# Nanobody design review: AMP-dependent synthetase/ligase domain-containing protein

The target is an AMP-dependent synthetase/ligase domain-containing protein, or possibly one domain of it.

Target sequence: MAALGSAATQGRLHRGDVYMPITPMFHVHAWGLPYVATLLGIKQVYPGRYLPANLLALIAREKVTFSHCVPTILHMLLEHPAAADTDLAHWKVIIGGAALPRALAQRALARGIDISMPRP

Starting nanobody, numbered sequentially along the chain: QVQLQESGGGLVQPGGSLRLSCSASGSISGMDILGWYRQALGKQRELVANILSSGDISYIDSVKGRFTISRDNAKNMVYLQMNSLKPEDTAVYFCNAIELTGDDYVRIPNYWGQGTQVTVSS

Backbone model:
């Protein structure tokens, strides 16, 4: 259980982080993350709908620091007008599911977002 | 494996100016993002300004109109001109460079300098 959670987060999810998955819950559950995060006392934020305005509001209000996300959602978040007024510089994101376009990676990094891709 | 070294920090009165320089040990023309961060005592490091390889420049709201980031690719230098300095600008300032190598982004080279102290006090 813990080894699967560590691999899915690349060892980057710690006490004091606030975890919000932006990926289908069957992946999160298969990684054991709800159980590992609960055992470690890590705050978990589960969004209802993956709408950009809702996600940005949750990041700001709940002070989210760690997420799994796909490139399409990251793009939609950064294109949304509310992104300009949201502090994203403390947000760690593992981008999976598809190749991350260079321009999108550059935009995320320019906002101070700590991005990475999972290891093959 | 680029090493960054900041200089130009010091003590200045409110309203004064300083120009920070960042010297790179290698070419900066291939860097995708060049930037300045700052860290005040007891606080988290915060973004101040960056310049993208496209030429796009951004600043946080608190420094807009007062700070100017620039680069000199021929000399491998990044600069931060700081005007109208305020006590809240007191911090250690760090130069940062990010290189997007390859196309899988498992590792993204992220280079930091050791920092230069800027102190603004009356």

All structures and binding outcomes here are computed predictions, and none has been checked by experiment.

## Mutant 1: L52S

Replacing L52 in the binder's CDR2 with serine makes predicted binding much stronger. The starting nanobody has no reliable placement on the target, whereas this mutant settles into one, with S52 just grazing Q106 on a target helix. A plausible reading is that leucine is too bulky to let CDR2 approach the helix, while a small polar side chain fits. This mutant becomes the baseline.

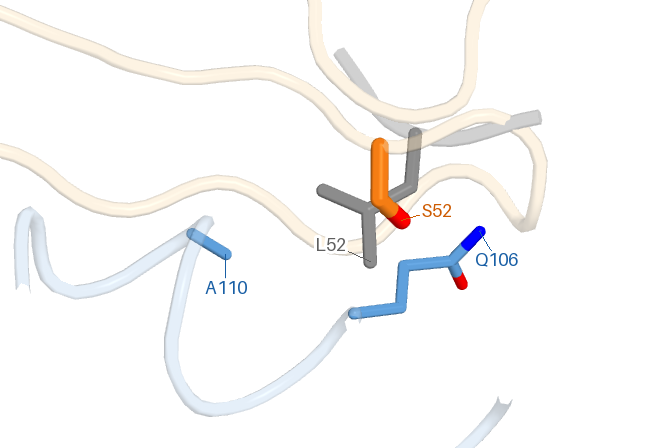
L52S beside target Q106 and A110, with the old side chain in gray, the new one in orange and target residues in blue. The close-ups each come from a single predicted structure, whose polar contacts are dashed; the discussion ignores those that don't recur across predictions.

## Mutant 2: S54D

S54D, also in CDR2, is predicted to be very harmful. In the baseline, S54 only brushes target Q106, yet with aspartate there the nanobody has no dependable pose. So light a contact is unlikely to be worth much itself, and the cost more probably comes from bringing a negative charge close to the helix without a partner. The baseline keeps S54.

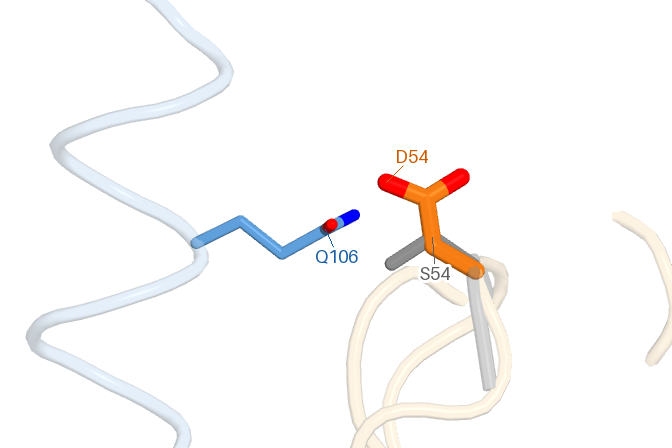
S54D near target Q106, with the mutant laid onto the baseline pose.

## Mutant 3: S58N

The CDR2 replacement S58N leaves predicted binding about the same. Serine lightly touches target A110 and R111 at the end of the helix, and the longer asparagine extends this faint contact to A89 and G112 without forming a hydrogen bond. Elsewhere, binder I33 stops packing against target Q106. The amide seems to fit without adding anything firm in this pose, and the baseline is unchanged.

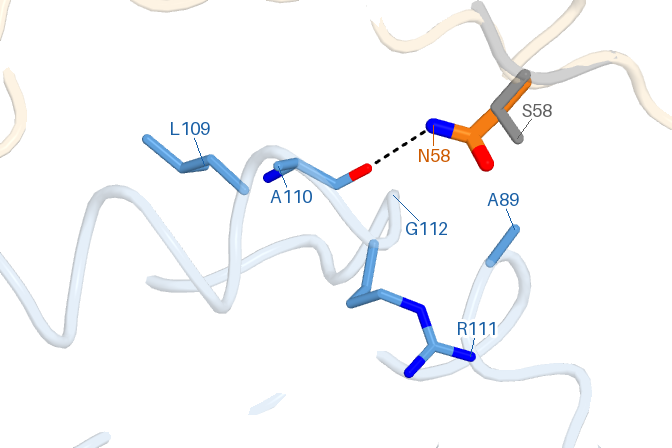
S58N among target A89, A110, R111 and G112, with the baseline binder laid onto the mutant's pose.

## Mutant 4: N50F

Predicted binding is much weaker with N50F in CDR2. Binder N50 hydrogen-bonds to the backbone of target L109 and A110 and rests against A110; with phenylalanine, no convincing complex emerges. An aromatic ring cannot make those hydrogen bonds and needs considerably more room, so lost polar contacts and crowding may both contribute. N50 stays.

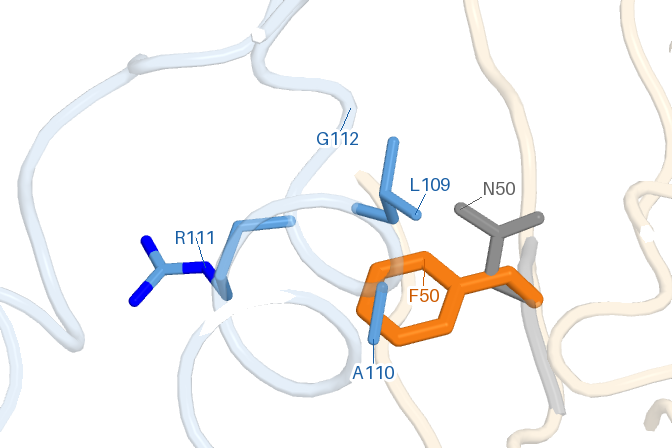
N50F laid onto the baseline pose, next to target L109, A110, R111 and G112.

## Mutant 5: L100I, Y105N and V106N

Together, the CDR3 replacements L100I, Y105N and V106N are predicted to be harmful. Binder I100 keeps leucine's backbone hydrogen bond to target R102 and its packing against R102, A105, Q106 and L109. At binder position 105, tyrosine's packing on target L100 and M117 gives way to a hydrogen bond with the L100 backbone and contact with R102. Binder position 106 moves from target R119 to M117.

Binder D104 and I108 gain contacts with target A99 and L109, respectively. Losing two hydrophobic surfaces from the loop may outweigh these gains, but no single replacement can be blamed. The set is dropped.

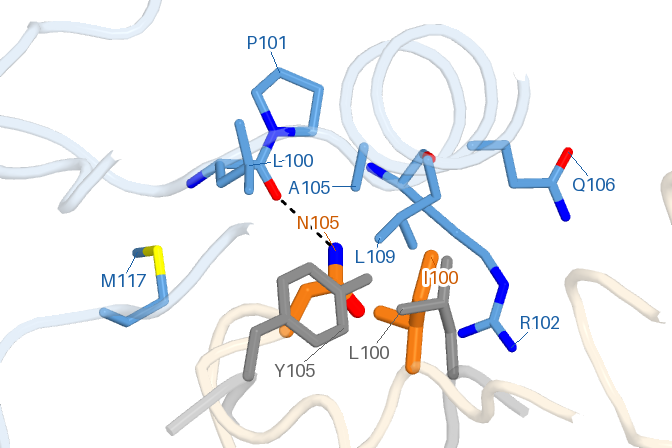
L100I and Y105N with target L100, R102, A105, Q106, L109 and M117.

## Mutant 6: Y105S

On its own, Y105S in CDR3 greatly weakens predicted binding. The baseline tyrosine lies against target L100 and M117, both hydrophobic, and the serine mutant cannot be placed with confidence. This suggests that the ring helps anchor the loop in this baseline and that serine is too short to offer an adequate substitute. The baseline retains Y105.

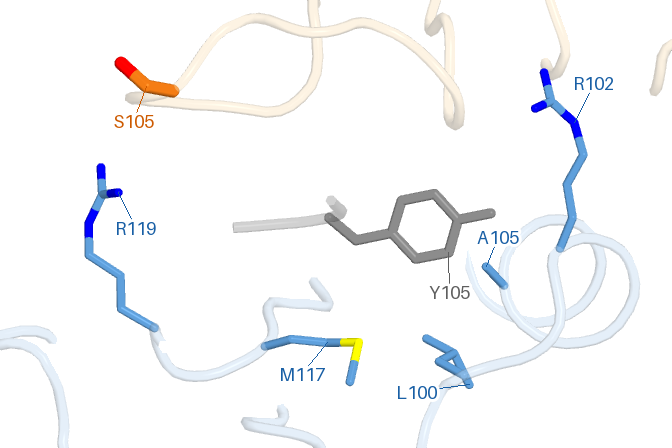
Y105S laid onto the baseline pose, near target L100, R102, M117 and R119.

## Mutant 7: S58N, T101E and D104Y

Combining S58N in CDR2 with T101E and D104Y in CDR3 is predicted to be helpful. The pose shifts, and N58 now hydrogen-bonds to the backbone of target R111, which serine only grazed. Binder positions 101 and 104 previously had no stable contact; now E101 brushes target R102, and Y104 forms a backbone-to-backbone hydrogen bond with target L100.

Their neighbors engage too: the backbones of binder G102 and D103 bond to target R102, and Y105 packs against target A99. In exchange, binder I33 loses its packing on target Q106, L47 its packing on A89, and N50 its bond to A110. Closer backbone pairing along CDR3 may explain the gain, though this mutant cannot apportion the credit. All three replacements enter the baseline.

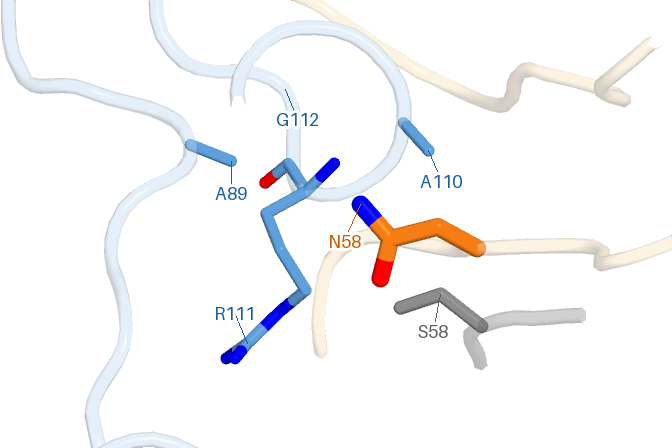
S58N with target A89, A110, R111 and G112.

## Mutant 8: S54N and Y105S

With S54N in CDR2 and Y105S in CDR3, predicted binding is much weaker. Neither residue at position 54 holds a steady contact. S105 gives up tyrosine's packing on target A99 and pairs its backbone with target L100, while binder Y104 loses that same bond and V106 loses its packing on target L100 and R102. Binder N50 regains a bond and packing at target A110.

The disturbed loop and the earlier Y105S result point toward position 105, although a cost from S54N cannot be excluded. Neither is kept.

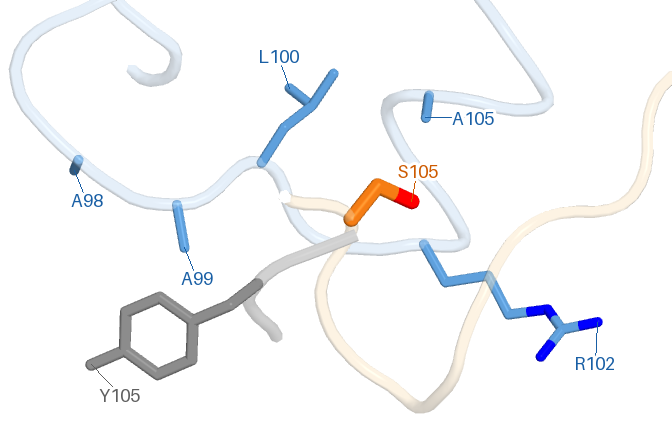
Y105S beside target A98, A99, L100, R102 and A105.

## Mutant 9: S53N, Y104R and V106M

S53N in CDR2, with Y104R and V106M in CDR3, is predicted to be harmful. The hydrogen bond from S53 to target Q106 fades to a slight touch. R104 only skims target A99 and lacks tyrosine's backbone bond to target L100. M106 still packs against target R102 but loses valine's backbone bond and packing at L100.

The backbone bonds from binder G102 and D103 to target R102 also disappear, as does Y105's contact with target A99. The loop appears to loosen, perhaps partly because a new positive charge sits near target R102. The baseline stands.

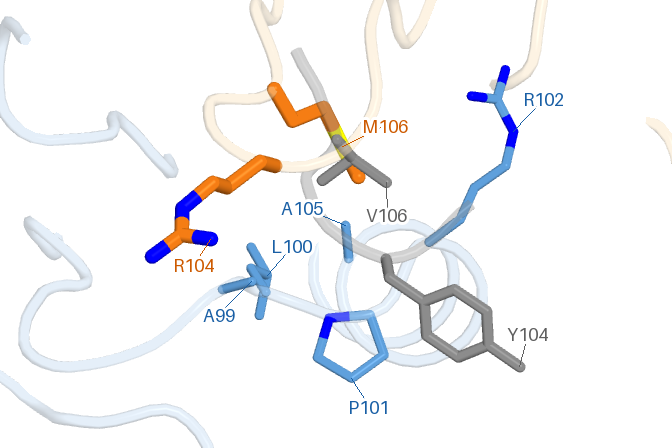
V106M and Y104R with target A99, L100, P101, R102 and A105.

## Mutant 10: S52V

Valine in place of S52 in CDR2 weakens predicted binding. Serine scarcely reaches target A110, whereas valine packs against both Q106 and A110. Binder N50 gains a bond to the target A110 backbone, but N58 loses its bond to R111. The branched, nonpolar side chain may nudge CDR2 into a less favorable position, so added packing need not mean a better interface. S52 remains.

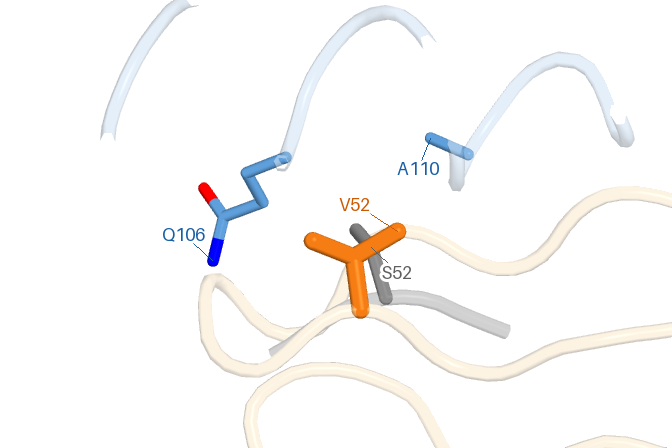
S52V against target Q106 and A110.

## Mutant 11: N58S

The CDR2 reversion N58S is predicted to be harmful. The hydrogen bond to the target R111 backbone becomes a faint contact with A110 and R111. Older contacts return, between binder I33 and target Q106 and between N50 and target A110. In CDR3, binder L100 loses target A105, Y104 loses its backbone bond to target L100, and Y105 leaves target A99.

This isolates a contribution from N58, which is retained. Since S58N alone is neutral in mutant 3, its value seems to depend on T101E, D104Y or both, probably through the shifted pose.

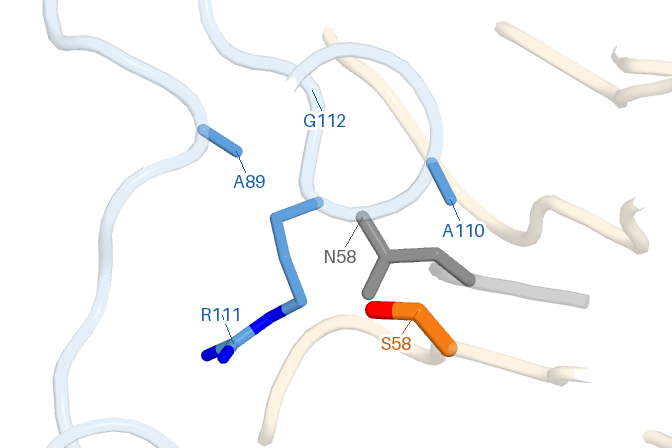
N58S near target A89, A110, R111 and G112.

## Mutant 12: S52N and Y105E

The pairing of S52N in CDR2 and Y105E in CDR3 is predicted to be harmless, with no clear benefit. N52 grazes target A110 as serine does, and E105 preserves the packing on target A99. Binder I33 loses its packing on target A110, S53 its bond to Q106, and Y104 its backbone bond to target L100. The contacts do not explain why these losses cost so little. Unless the replacements offset each other, position 52 accepts a modest polar residue and position 105 needs no ring here. The baseline does not change.

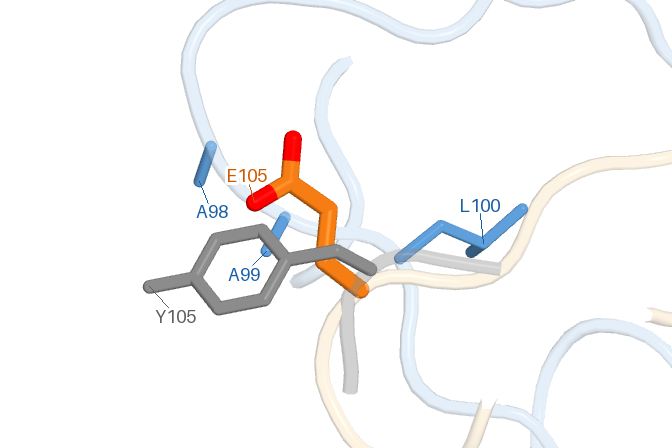
Y105E alongside target A98, A99 and L100.

## Mutant 13: I98F, D103E and V106F

Predicted binding drops sharply with I98F, D103E and V106F, all in CDR3. F98 packs on target L109 as isoleucine does. D103 has a salt bridge and a backbone bond with target R102, but E103 holds neither despite its identical charge. F106 spreads over target L100, P101, R102 and A105 while losing valine's backbone bond to L100.

In CDR2, N58 switches its bond from target R111 to A110, which N50 also engages. Larger side chains may keep the CDR3 and target backbones apart, though their separate effects are unknown. None is carried forward.

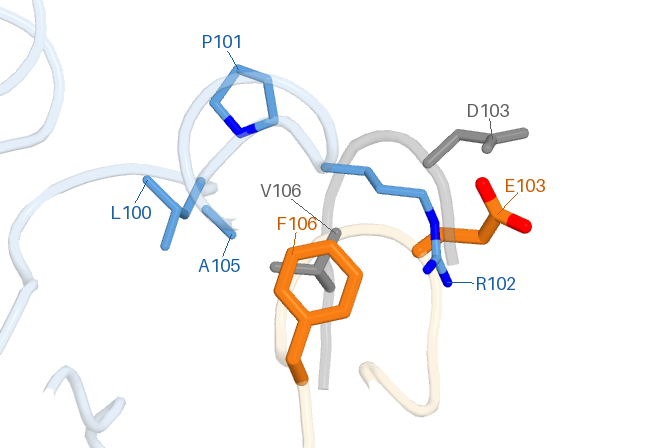
V106F and D103E with target L100, P101, R102 and A105.

## Mutant 14: G102D and Y105N

G102D and Y105N in CDR3 together strengthen predicted binding. Binder D102 only brushes target R102, losing glycine's backbone hydrogen bond and showing no salt bridge. N105 keeps the packing on target A99 and adds a hydrogen bond to the target L100 backbone, while Y104 loses its own bond there and binder L100 loses contact with target A105.

In the framework, Q44 gains a hydrogen bond and packing with target H14, and D61 comes near the like-charged target D87. The new bonds may outweigh the losses, but neither replacement is isolated, and Y105N also appears in the unfavorable mutant 5. Both join the baseline.

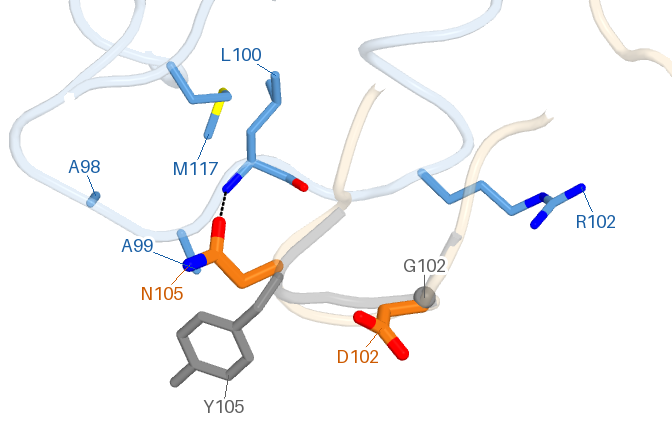
Y105N and G102D near target A99, L100, R102 and M117.

## Mutant 15: S29A and S54D

S29A in CDR1 with S54D in CDR2 is predicted to be very harmful. In the baseline, S29 has no consistent target contact and S54 just reaches target Q106; the mutant has no trustworthy pose at all. S54D alone has the same effect in mutant 2, making aspartate the likelier cause. Both serines stay.

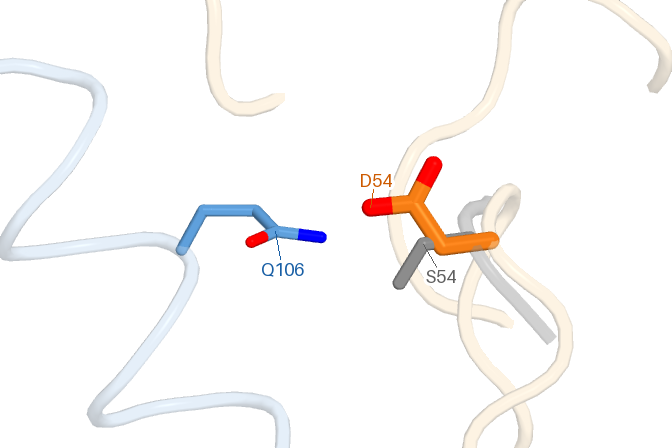
S54D beside target Q106, with the mutant overlaid on the baseline pose.

## Mutant 16: Y104W

Tryptophan in place of Y104 in CDR3 leaves predicted binding much weaker. Tyrosine packs against target A99, and tryptophan keeps that contact while adding P101. These contacts do not account for so large a loss, though the broader ring might strain the loop's fit. Y104 is kept.

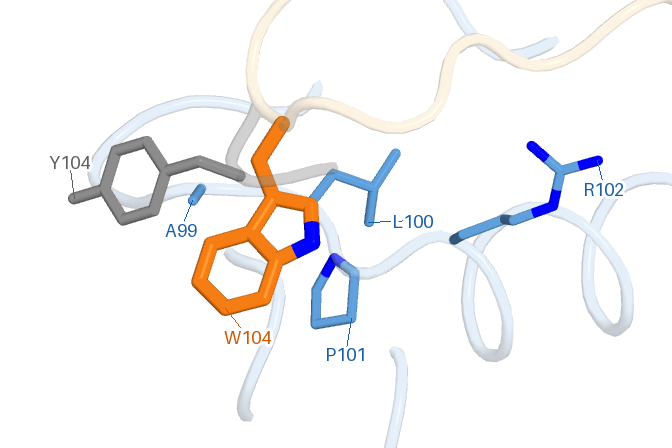
Y104W with target A99, L100, P101 and R102, with the baseline binder laid onto the mutant's pose.

## Mutant 17: S29A and I57K

The combination of S29A in CDR1 and I57K in CDR2 is predicted to be very harmful. Neither position steadily contacts the target before or after. Binder L100 regains packing on target A105 and Q44 loses packing on target H14, which hardly explains the result. An indirect effect on loop shape or charge is possible, from either replacement. The baseline is retained.

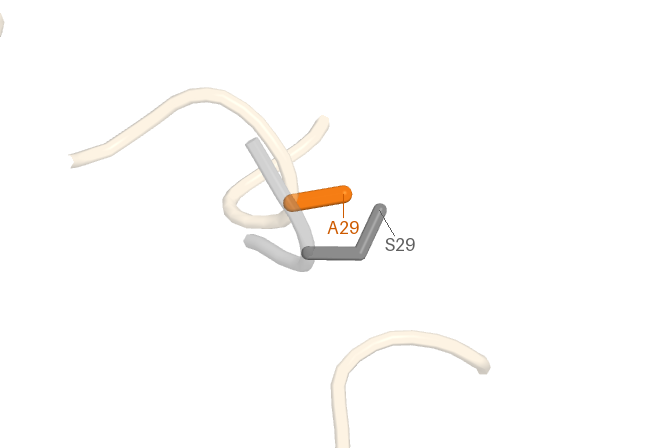
S29A, with no target residue close enough to be drawn.

## The final design

The best design is mutant 14, carrying L52S, S58N, T101E, G102D, D104Y and Y105N. Its predicted binding is much stronger than the starting nanobody's, and its interface is modelled with moderate confidence.

Final sequence: QVQLQESGGGLVQPGGSLRLSCSASGSISGMDILGWYRQALGKQRELVANISSSGDINYIDSVKGRFTISRDNAKNMVYLQMNSLKPEDTAVYFCNAIELEDDYNVRIPNYWGQGTQVTVSS

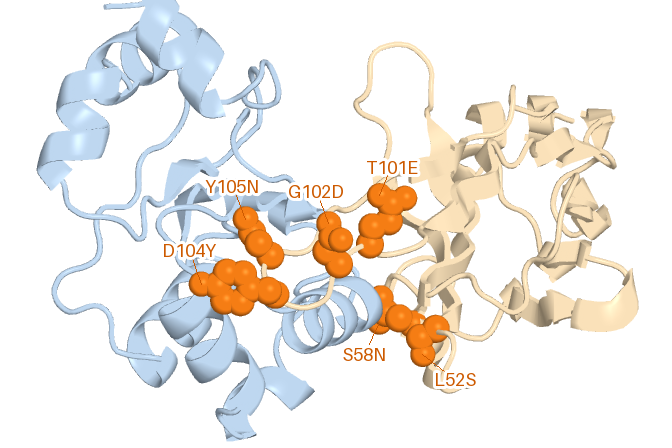
The final complex, with the target in pale blue, the binder in pale orange and side chains that differ from the start as orange spheres.

## What this target wants from a binder

The predictions favor hydrophobic packing on the target helix around L109, supplied by binder I33, I98 and L100. Beside it, they favor asparagines at binder positions 50 and 58, which hydrogen-bond to the backbone of target L109 and R111. Position 52 does best small and polar, and serine remains the supported choice at 53 and 54.

Along target A99 to R102, the predictions favor a CDR3 that bonds to the backbone. Binder D103 pairs with target R102, and the compact V106 with target L100. Y104 and N105 lie against target A99, with N105 also bonding to L100. Position 105 can hold tyrosine, asparagine or glutamate, depending on the accompanying residues. The D32 salt bridge to target R102 and the Q44 bonds to target H14, D17 and K92 extend the modelled interface, though neither binder position is varied.

The predictions argue against leucine or valine at binder position 52, phenylalanine at 50, aspartate at 54, tryptophan at 104 and serine at 105. Extra bulk repeatedly adds contact without improving predicted binding, so preserving the hydrogen bonds to the target backbone looks more valuable than enlarging side chains.